Researcher: The target is an acyl carrier protein from Paludisphaera: MIQSKTAANDFDGAMSAVSELIRTVSEKARTKVITPGTLLLEDLALDSLDMVRVVMLIEDRYGVSLDLDVVAEMKSVDDVARSLVQQSRSAA

The starting design is a 94-residue minibinder: SRREREREERREAAREALQKILGKGNKEILRKIFRELRRIYRHAADQSPEAIEQEIQNLISSIPDVSDEEEEFIEDAEDFVVDLAEEKREREAA

Backbone model:
Amino acid sequence: MIQSKTAANDFDGAMSAVSELIRTVSEKARTKVITPGTLLLEDLALDSLDMVRVVMLIEDRYGVSLDLDVVAEMKSVDDVARSLVQQSRSAA
Amino acid sequence: SRREREREERREAAREALQKILGKGNKEILRKIFRELRRIYRHAADQSPEAIEQEIQNLISSIPDVSDEEEEFIEDAEDFVVDLAEEKREREAA
Repeated sequence: MIQSKTAANDFDGAMSAVSELIRTVSEKARTKVITPGTLLLEDLALDSLDMVRVVMLIEDRYGVSLDLDVVAEMKSVDDVARSLVQQSRSAA
Repeated sequence: SRREREREERREAAREALQKILGKGNKEILRKIFRELRRIYRHAADQSPEAIEQEIQNLISSIPDVSDEEEEFIEDAEDFVVDLAEEKREREAA
């Protein structure tokens, strides 16, 4: 269907996509509650390699390029989801 | 087991190195590293491991006065790029 494209085009869908990818790259994050305010380093213990994995998977699966200035300043899951939404709308 | 411990120790060192880079506010260098890793990843599925290694060495050489932490992160990123490319090939082949 079109669920993956729709999921990337709005915030709720982007949150689901990002949360799934975070759990894919980090087994430690699998059991944790992920909300928009969840902190990438402090709450999920994602290191920078994990973040590069998440970003590259997003770009590969959704055909977008995330703004690297924004990526470098990301702290919460919300930051990642917002960047995905913004880039998905620009690519559409 | 010893091999797995050595790999995990390298990953931990790379994590700490990048945290120092982020804490130092070297956003321009981090941005360049990330941009080049992204470029290398996009070609990685069509490249040999040796070609990927050459691209990684080219990136390191392109950064004037690269720190030990930045170099270590970039070198560890090679394994990560190869792993991601292999995962993509396997997913599409399945």

How does it sit?

Modeller: Structures and binding effects here are all computed rather than measured. Binder helices 2 and 4 do most of the touching. Binder Phe34, Tyr41, Phe73, Phe80 and Leu84 cover a hydrophobic patch that includes target Leu49, Val52, Met56 and Leu68. Around it, binder Lys27, Arg31 and Arg38 pair with target Glu73, Asp69 and Glu59, respectively, while binder Lys88 and Arg91 pair with target Asp60. This design is our reference until a variant outranks it.

Researcher: Consider the binder swap K27R. Does it raise, lower or preserve predicted binding?

Modeller: Preserves it, so the reference stays. Lysine forms a salt bridge with target Glu73, whereas arginine only grazes target Ala72. That bridge seems dispensable.

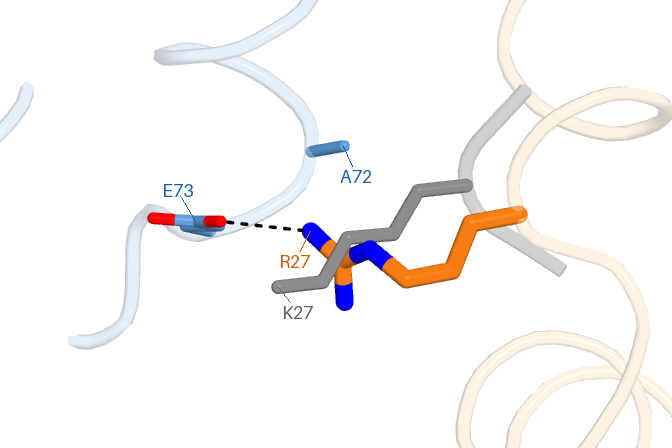
K27R near target Ala72 and Glu73, with the old side chain gray, the new one orange and target residues blue. Dashes in these pictures mark polar contacts in a single prediction; the text goes by what most predictions agree on, which may be fewer bonds.

Researcher: F80H: keep or toss?

Modeller: Toss; predicted binding worsens. Phenylalanine on helix 4 rests against target Val52, Arg53 and Met56, and with histidine the binder cannot be placed confidently. A polar ring probably suits this greasy surface poorly.

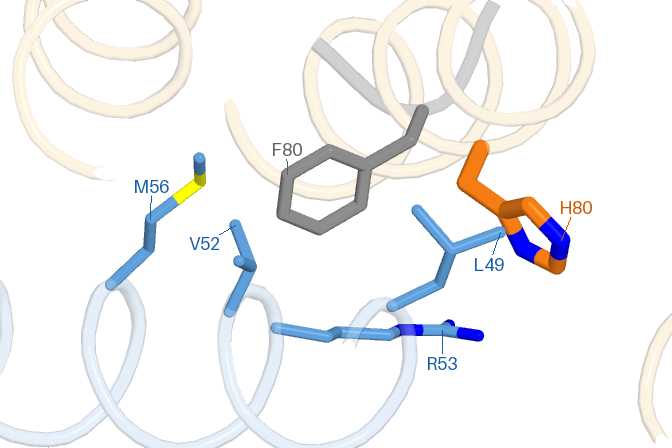
F80H with target Leu49, Val52, Arg53 and Met56.

Researcher: Does F80V make this a weaker binder?

Modeller: No, a stronger one in the predictions, and it becomes the reference. Valine gives up target Val52 and Met56, keeps Arg53 and reaches Leu49. Binder Asp83 gains a salt bridge to target Arg53, and binder Arg38 meets target Ser65. A smaller side chain that is still nonpolar may let the helix settle better.

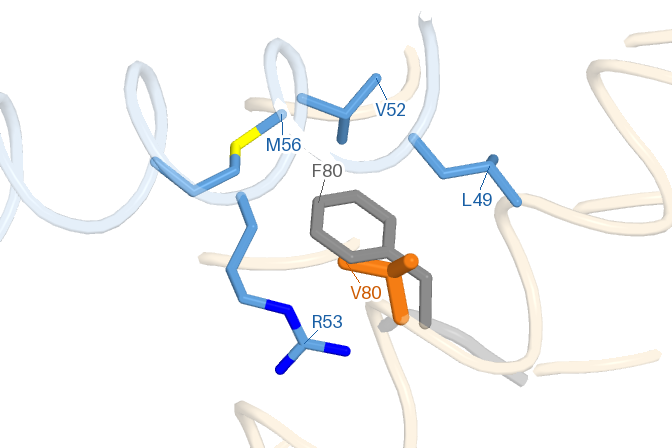
F80V with target Leu49, Val52, Arg53 and Met56.

Researcher: What does F34D+R42E+A77V do to predicted binding?

Modeller: Lowers it sharply, leaving no reliable pose. In the reference, binder Phe34 lies against target Val52, Leu68 and Val71, binder Arg42 hydrogen-bonds to target Ser65, and binder Ala77 brushes target Leu49. Putting one carboxylate on a hydrophobic patch and another near an acidic rim could be costly, but the blame cannot be divided among these swaps.

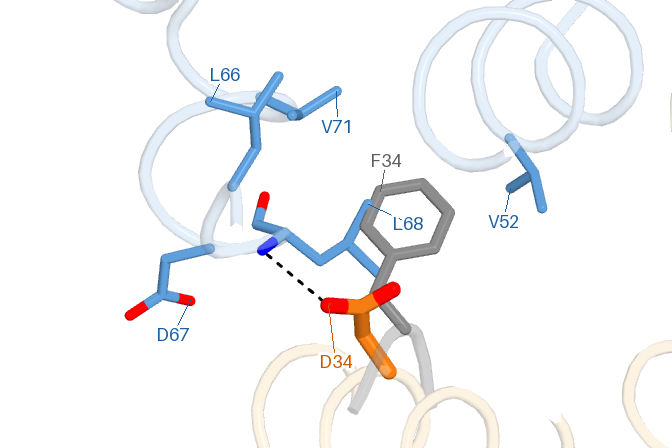
F34D with target Val52, Leu66, Asp67, Leu68 and Val71.

Researcher: Keep or toss L84I?

Modeller: Toss; modelled binding drops. Leucine on helix 4 spans target Arg53, Met56 and Leu57, while isoleucine reaches only Met56. Binder Leu22 also loses target Ala72. Isoleucine branches closer to the backbone, so its shape probably covers this surface less well.

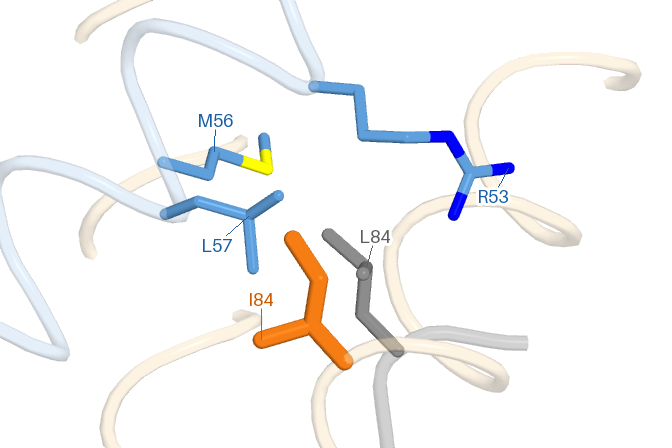
L84I with target Arg53, Met56 and Leu57.

Researcher: Does R38H weaken the binder?

Modeller: Yes, it is predicted to be far weaker, with no trustworthy pose. Arginine on helix 2 forms a salt bridge with target Glu59, hydrogen-bonds to the backbone of target Leu66 and leans on target Ser65 and Leu68. Histidine is shorter and mostly uncharged, so it is unlikely to do all those jobs.

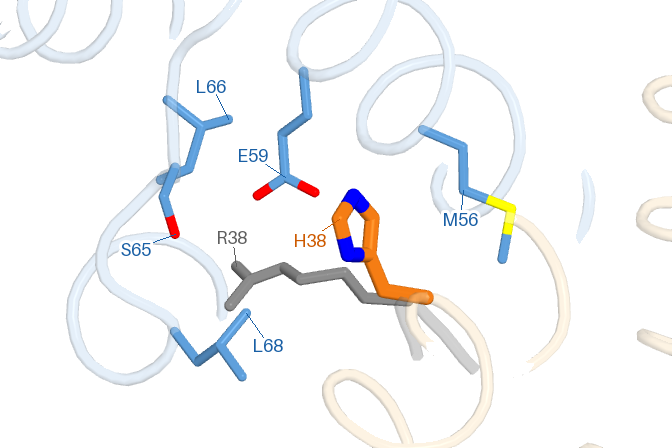
R38H with target Met56, Glu59, Ser65, Leu66 and Leu68.

Researcher: Consider F73Y. Does binding rise, fall or hold?

Modeller: It is predicted to hold, and we retain phenylalanine. Tyrosine on helix 4 still touches target Ser48 and Leu49 but loses Val52, and binder Leu22 leaves target Ala72. The added hydroxyl brings no evident benefit.

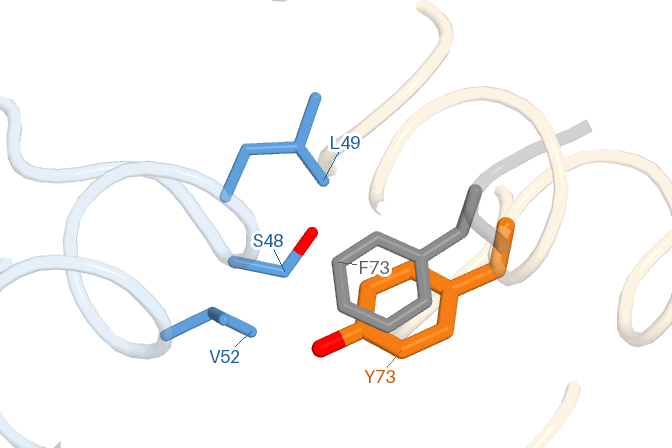
F73Y with target Ser48, Leu49 and Val52.

Researcher: L30F: keep or toss?

Modeller: Keep; predicted binding improves, making this the reference. Leucine on helix 2 touches target Ala72, and the larger ring extends to Val71 as well. Binder Phe34, a turn away, gains target Val55 and Met56. The likely benefit is fuller hydrophobic packing.

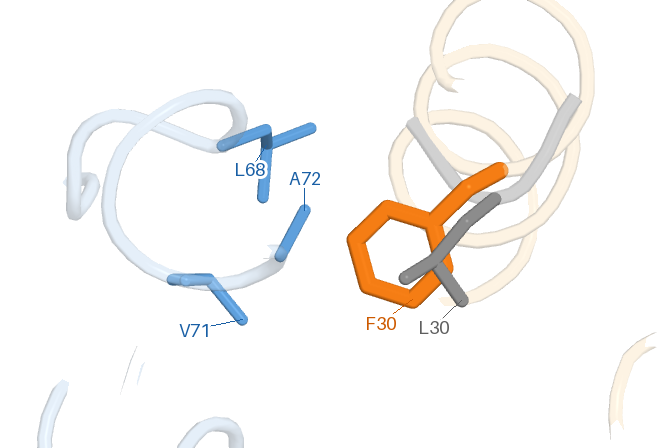
L30F with target Leu68, Val71 and Ala72.

Researcher: Does E16F+E36V+F73W make a weaker binder?

Modeller: No, the prediction is a stronger one, and all three swaps enter the reference. Binder positions 16 and 36 have no lasting target contact before or after. Tryptophan keeps phenylalanine's packing on target Ser48, Leu49 and Val52 and adds a hydrogen bond to Ser48, which its ring NH can supply. Binder Lys27, Val81 and Lys88 gain packing on target Asp69, Met56 and Asp60, respectively, while binder Asp83 loses its salt bridge. Tryptophan is a plausible contributor, but no variant isolates it.

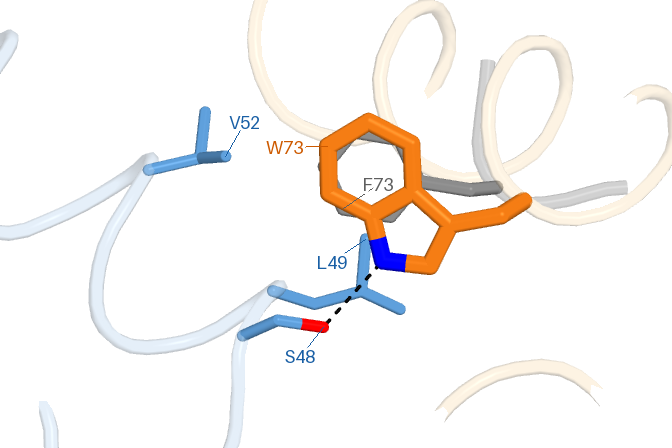
F73W with target Ser48, Leu49 and Val52.

Researcher: Does R31K raise, lower or preserve binding?

Modeller: Preserves it in the predictions, so arginine stays. Both side chains reach from helix 2 to lie on target Leu68 and form a salt bridge with Asp69, and lysine also packs against that aspartate. Either long, positive side chain seems adequate.

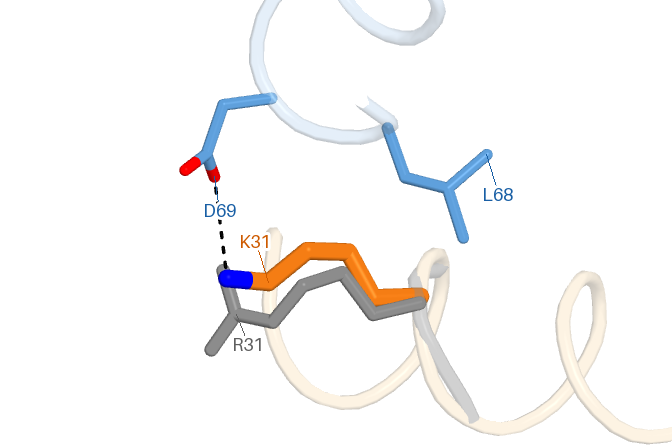
R31K with target Leu68 and Asp69.

Researcher: And R31K+L37A+L59I, keep or toss?

Modeller: Toss; predicted binding is far worse. Lys31 behaves as it does alone. Binder Leu37 skims target Met56 and alanine packs against it, while position 59 on helix 3 makes no steady target contact either way. Binder Arg38 loses target Met56 and Ser65, and binder Lys88 loses packing on target Asp60, although binder Leu22 and Arg91 gain contacts. Since R31K alone is neutral, suspicion falls on the other swaps, which may disturb the binder's own packing.

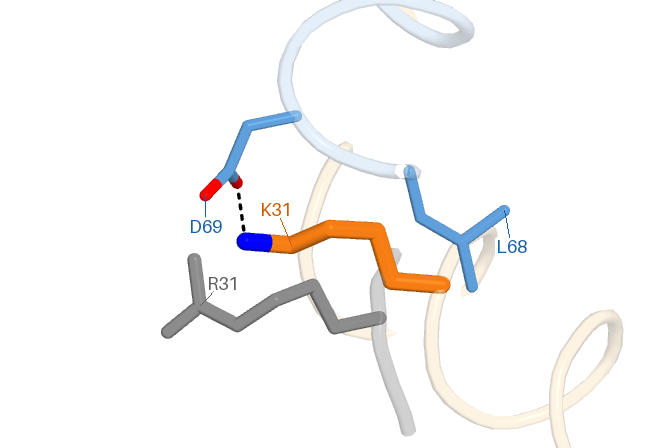
R31K in the combined variant, with target Leu68 and Asp69.

Researcher: Is the binder weaker with E92A?

Modeller: No, predicted binding is unchanged, and so is the reference. Near the end of helix 4, neither glutamate nor alanine engages the target, so this charge seems to matter little.

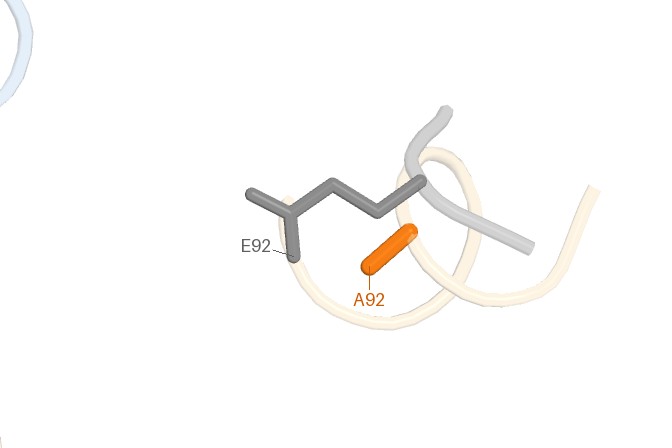
E92A, with no target residue close enough to draw.

Researcher: Consider F34M+L37A+S62G. Which way does binding go?

Modeller: Steeply down in the predictions. Methionine touches the same target residues as phenylalanine: Val52, Val55, Met56 and Leu68. Binder Ala37 again meets target Met56, and position 62 on helix 3 stays out of contact. But the pose shifts. Binder Arg38 leaves target Met56, binder Tyr41 loses its hydrogen bond to target Asp60, and binder Arg42 loses its salt bridge to target Glu59. Gains at binder Val80 and Arg91 apparently cannot compensate. L37A recurs in poor variants but is never tested alone, and flexible methionine or helix-loosening glycine could also contribute.

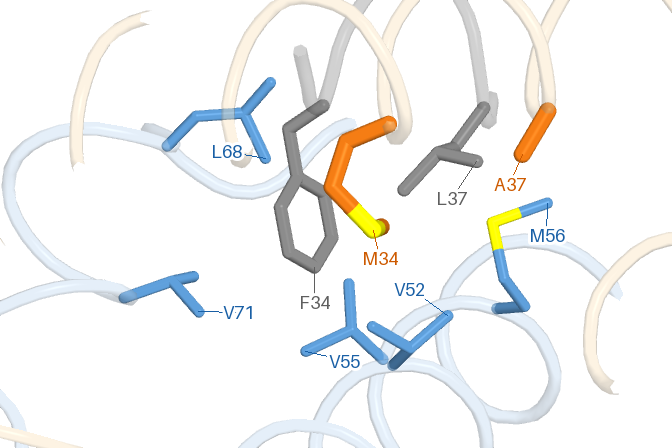
F34M and L37A with target Val52, Val55, Met56, Leu68 and Val71.

Researcher: E70F: keep or toss?

Modeller: Either; predicted binding is unaffected, so the reference keeps glutamate. Neither side chain at this helix 4 position holds onto the target. Binder Leu37 picks up target Val52, to no apparent advantage.

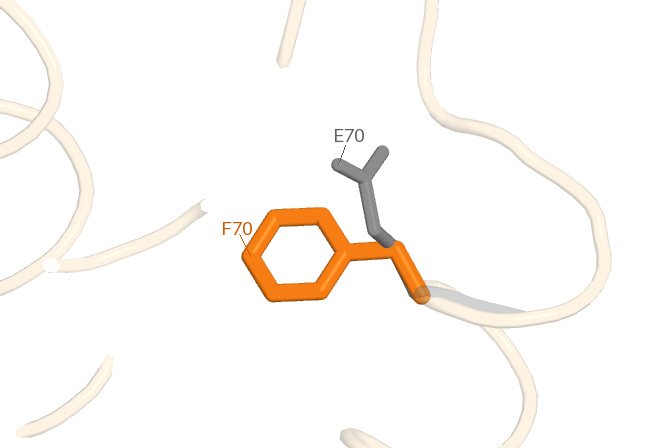
E70F, with no target residue within drawing range.

Researcher: Does Q19K weaken binding?

Modeller: No, modelled binding is about the same, and the reference stands. Neither glutamine nor lysine makes a stable target contact from helix 1, so the added charge appears to have no partner.

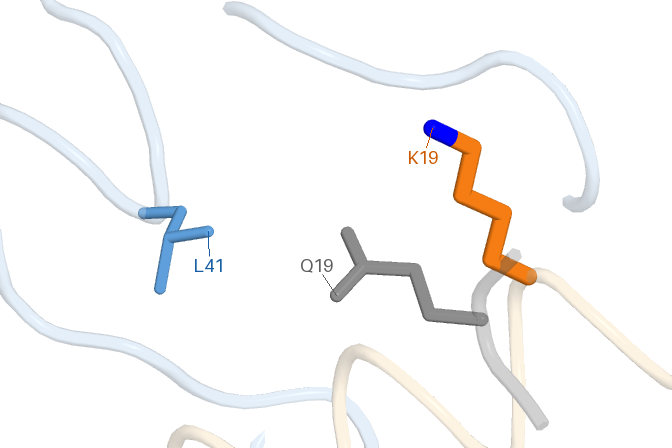
Q19K with target Leu41.

Researcher: Does E6I raise, lower or preserve binding?

Modeller: It is predicted to preserve it, and glutamate stays. This position early in helix 1 is off the interface with either residue, giving isoleucine no target surface to cover.

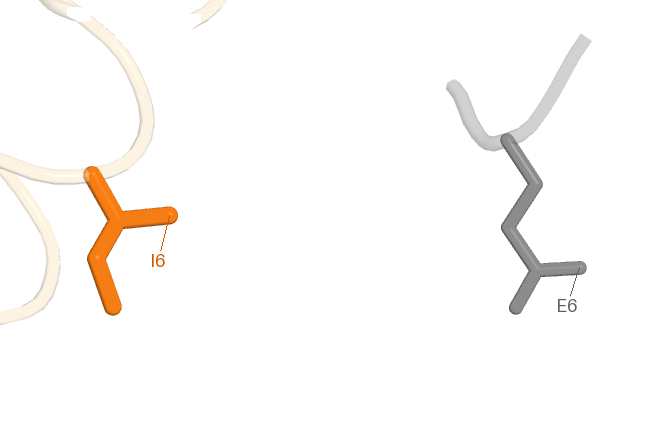
E6I, with the old binder laid onto the new pose and no target residue close enough to draw.

Researcher: Which design comes out best overall?

Modeller: The one carrying E16F+L30F+E36V+F73W+F80V. It has a confidently modelled interface and is predicted to bind far better than the start.

Its sequence is: SRREREREERREAARFALQKILGKGNKEIFRKIFRVLRRIYRHAADQSPEAIEQEIQNLISSIPDVSDEEEEWIEDAEDVVVDLAEEKREREAA

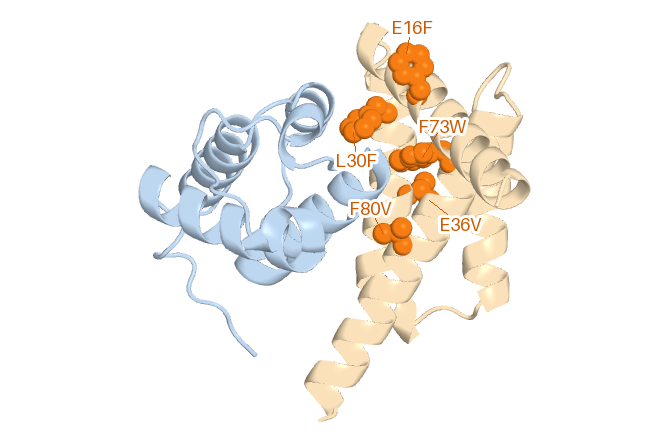
The whole final complex, target pale blue and binder pale orange, with side chains that differ from the start as orange spheres.

Researcher: So what does this target want from a binder?

Modeller: The predictions favor well-fitted nonpolar side chains in the middle and positive charges around the rim. On binder helix 2, Phe30 and Phe34 cover the patch running from target Val52 and Met56 to Leu68 and Ala72. On helix 4, they favor an aromatic at 73 beside target Ser48 and Leu49, tryptophan in the best design, along with compact valine at 80 and leucine at 84.

At the rim, they favor binder Arg38 reaching target Glu59 and the backbone of Leu66, and accept arginine or lysine at binder 31 opposite target Asp69. The best design also has binder Arg42 on target Glu59, and binder Tyr41 and Lys88 on target Asp60.

They argue against histidine at binder 38 or 80 and isoleucine at 84. Acids at 34 and 42 and alanine at 37 also look risky, though that evidence comes only from combined swaps. Single swaps away from the interface bring little predicted change.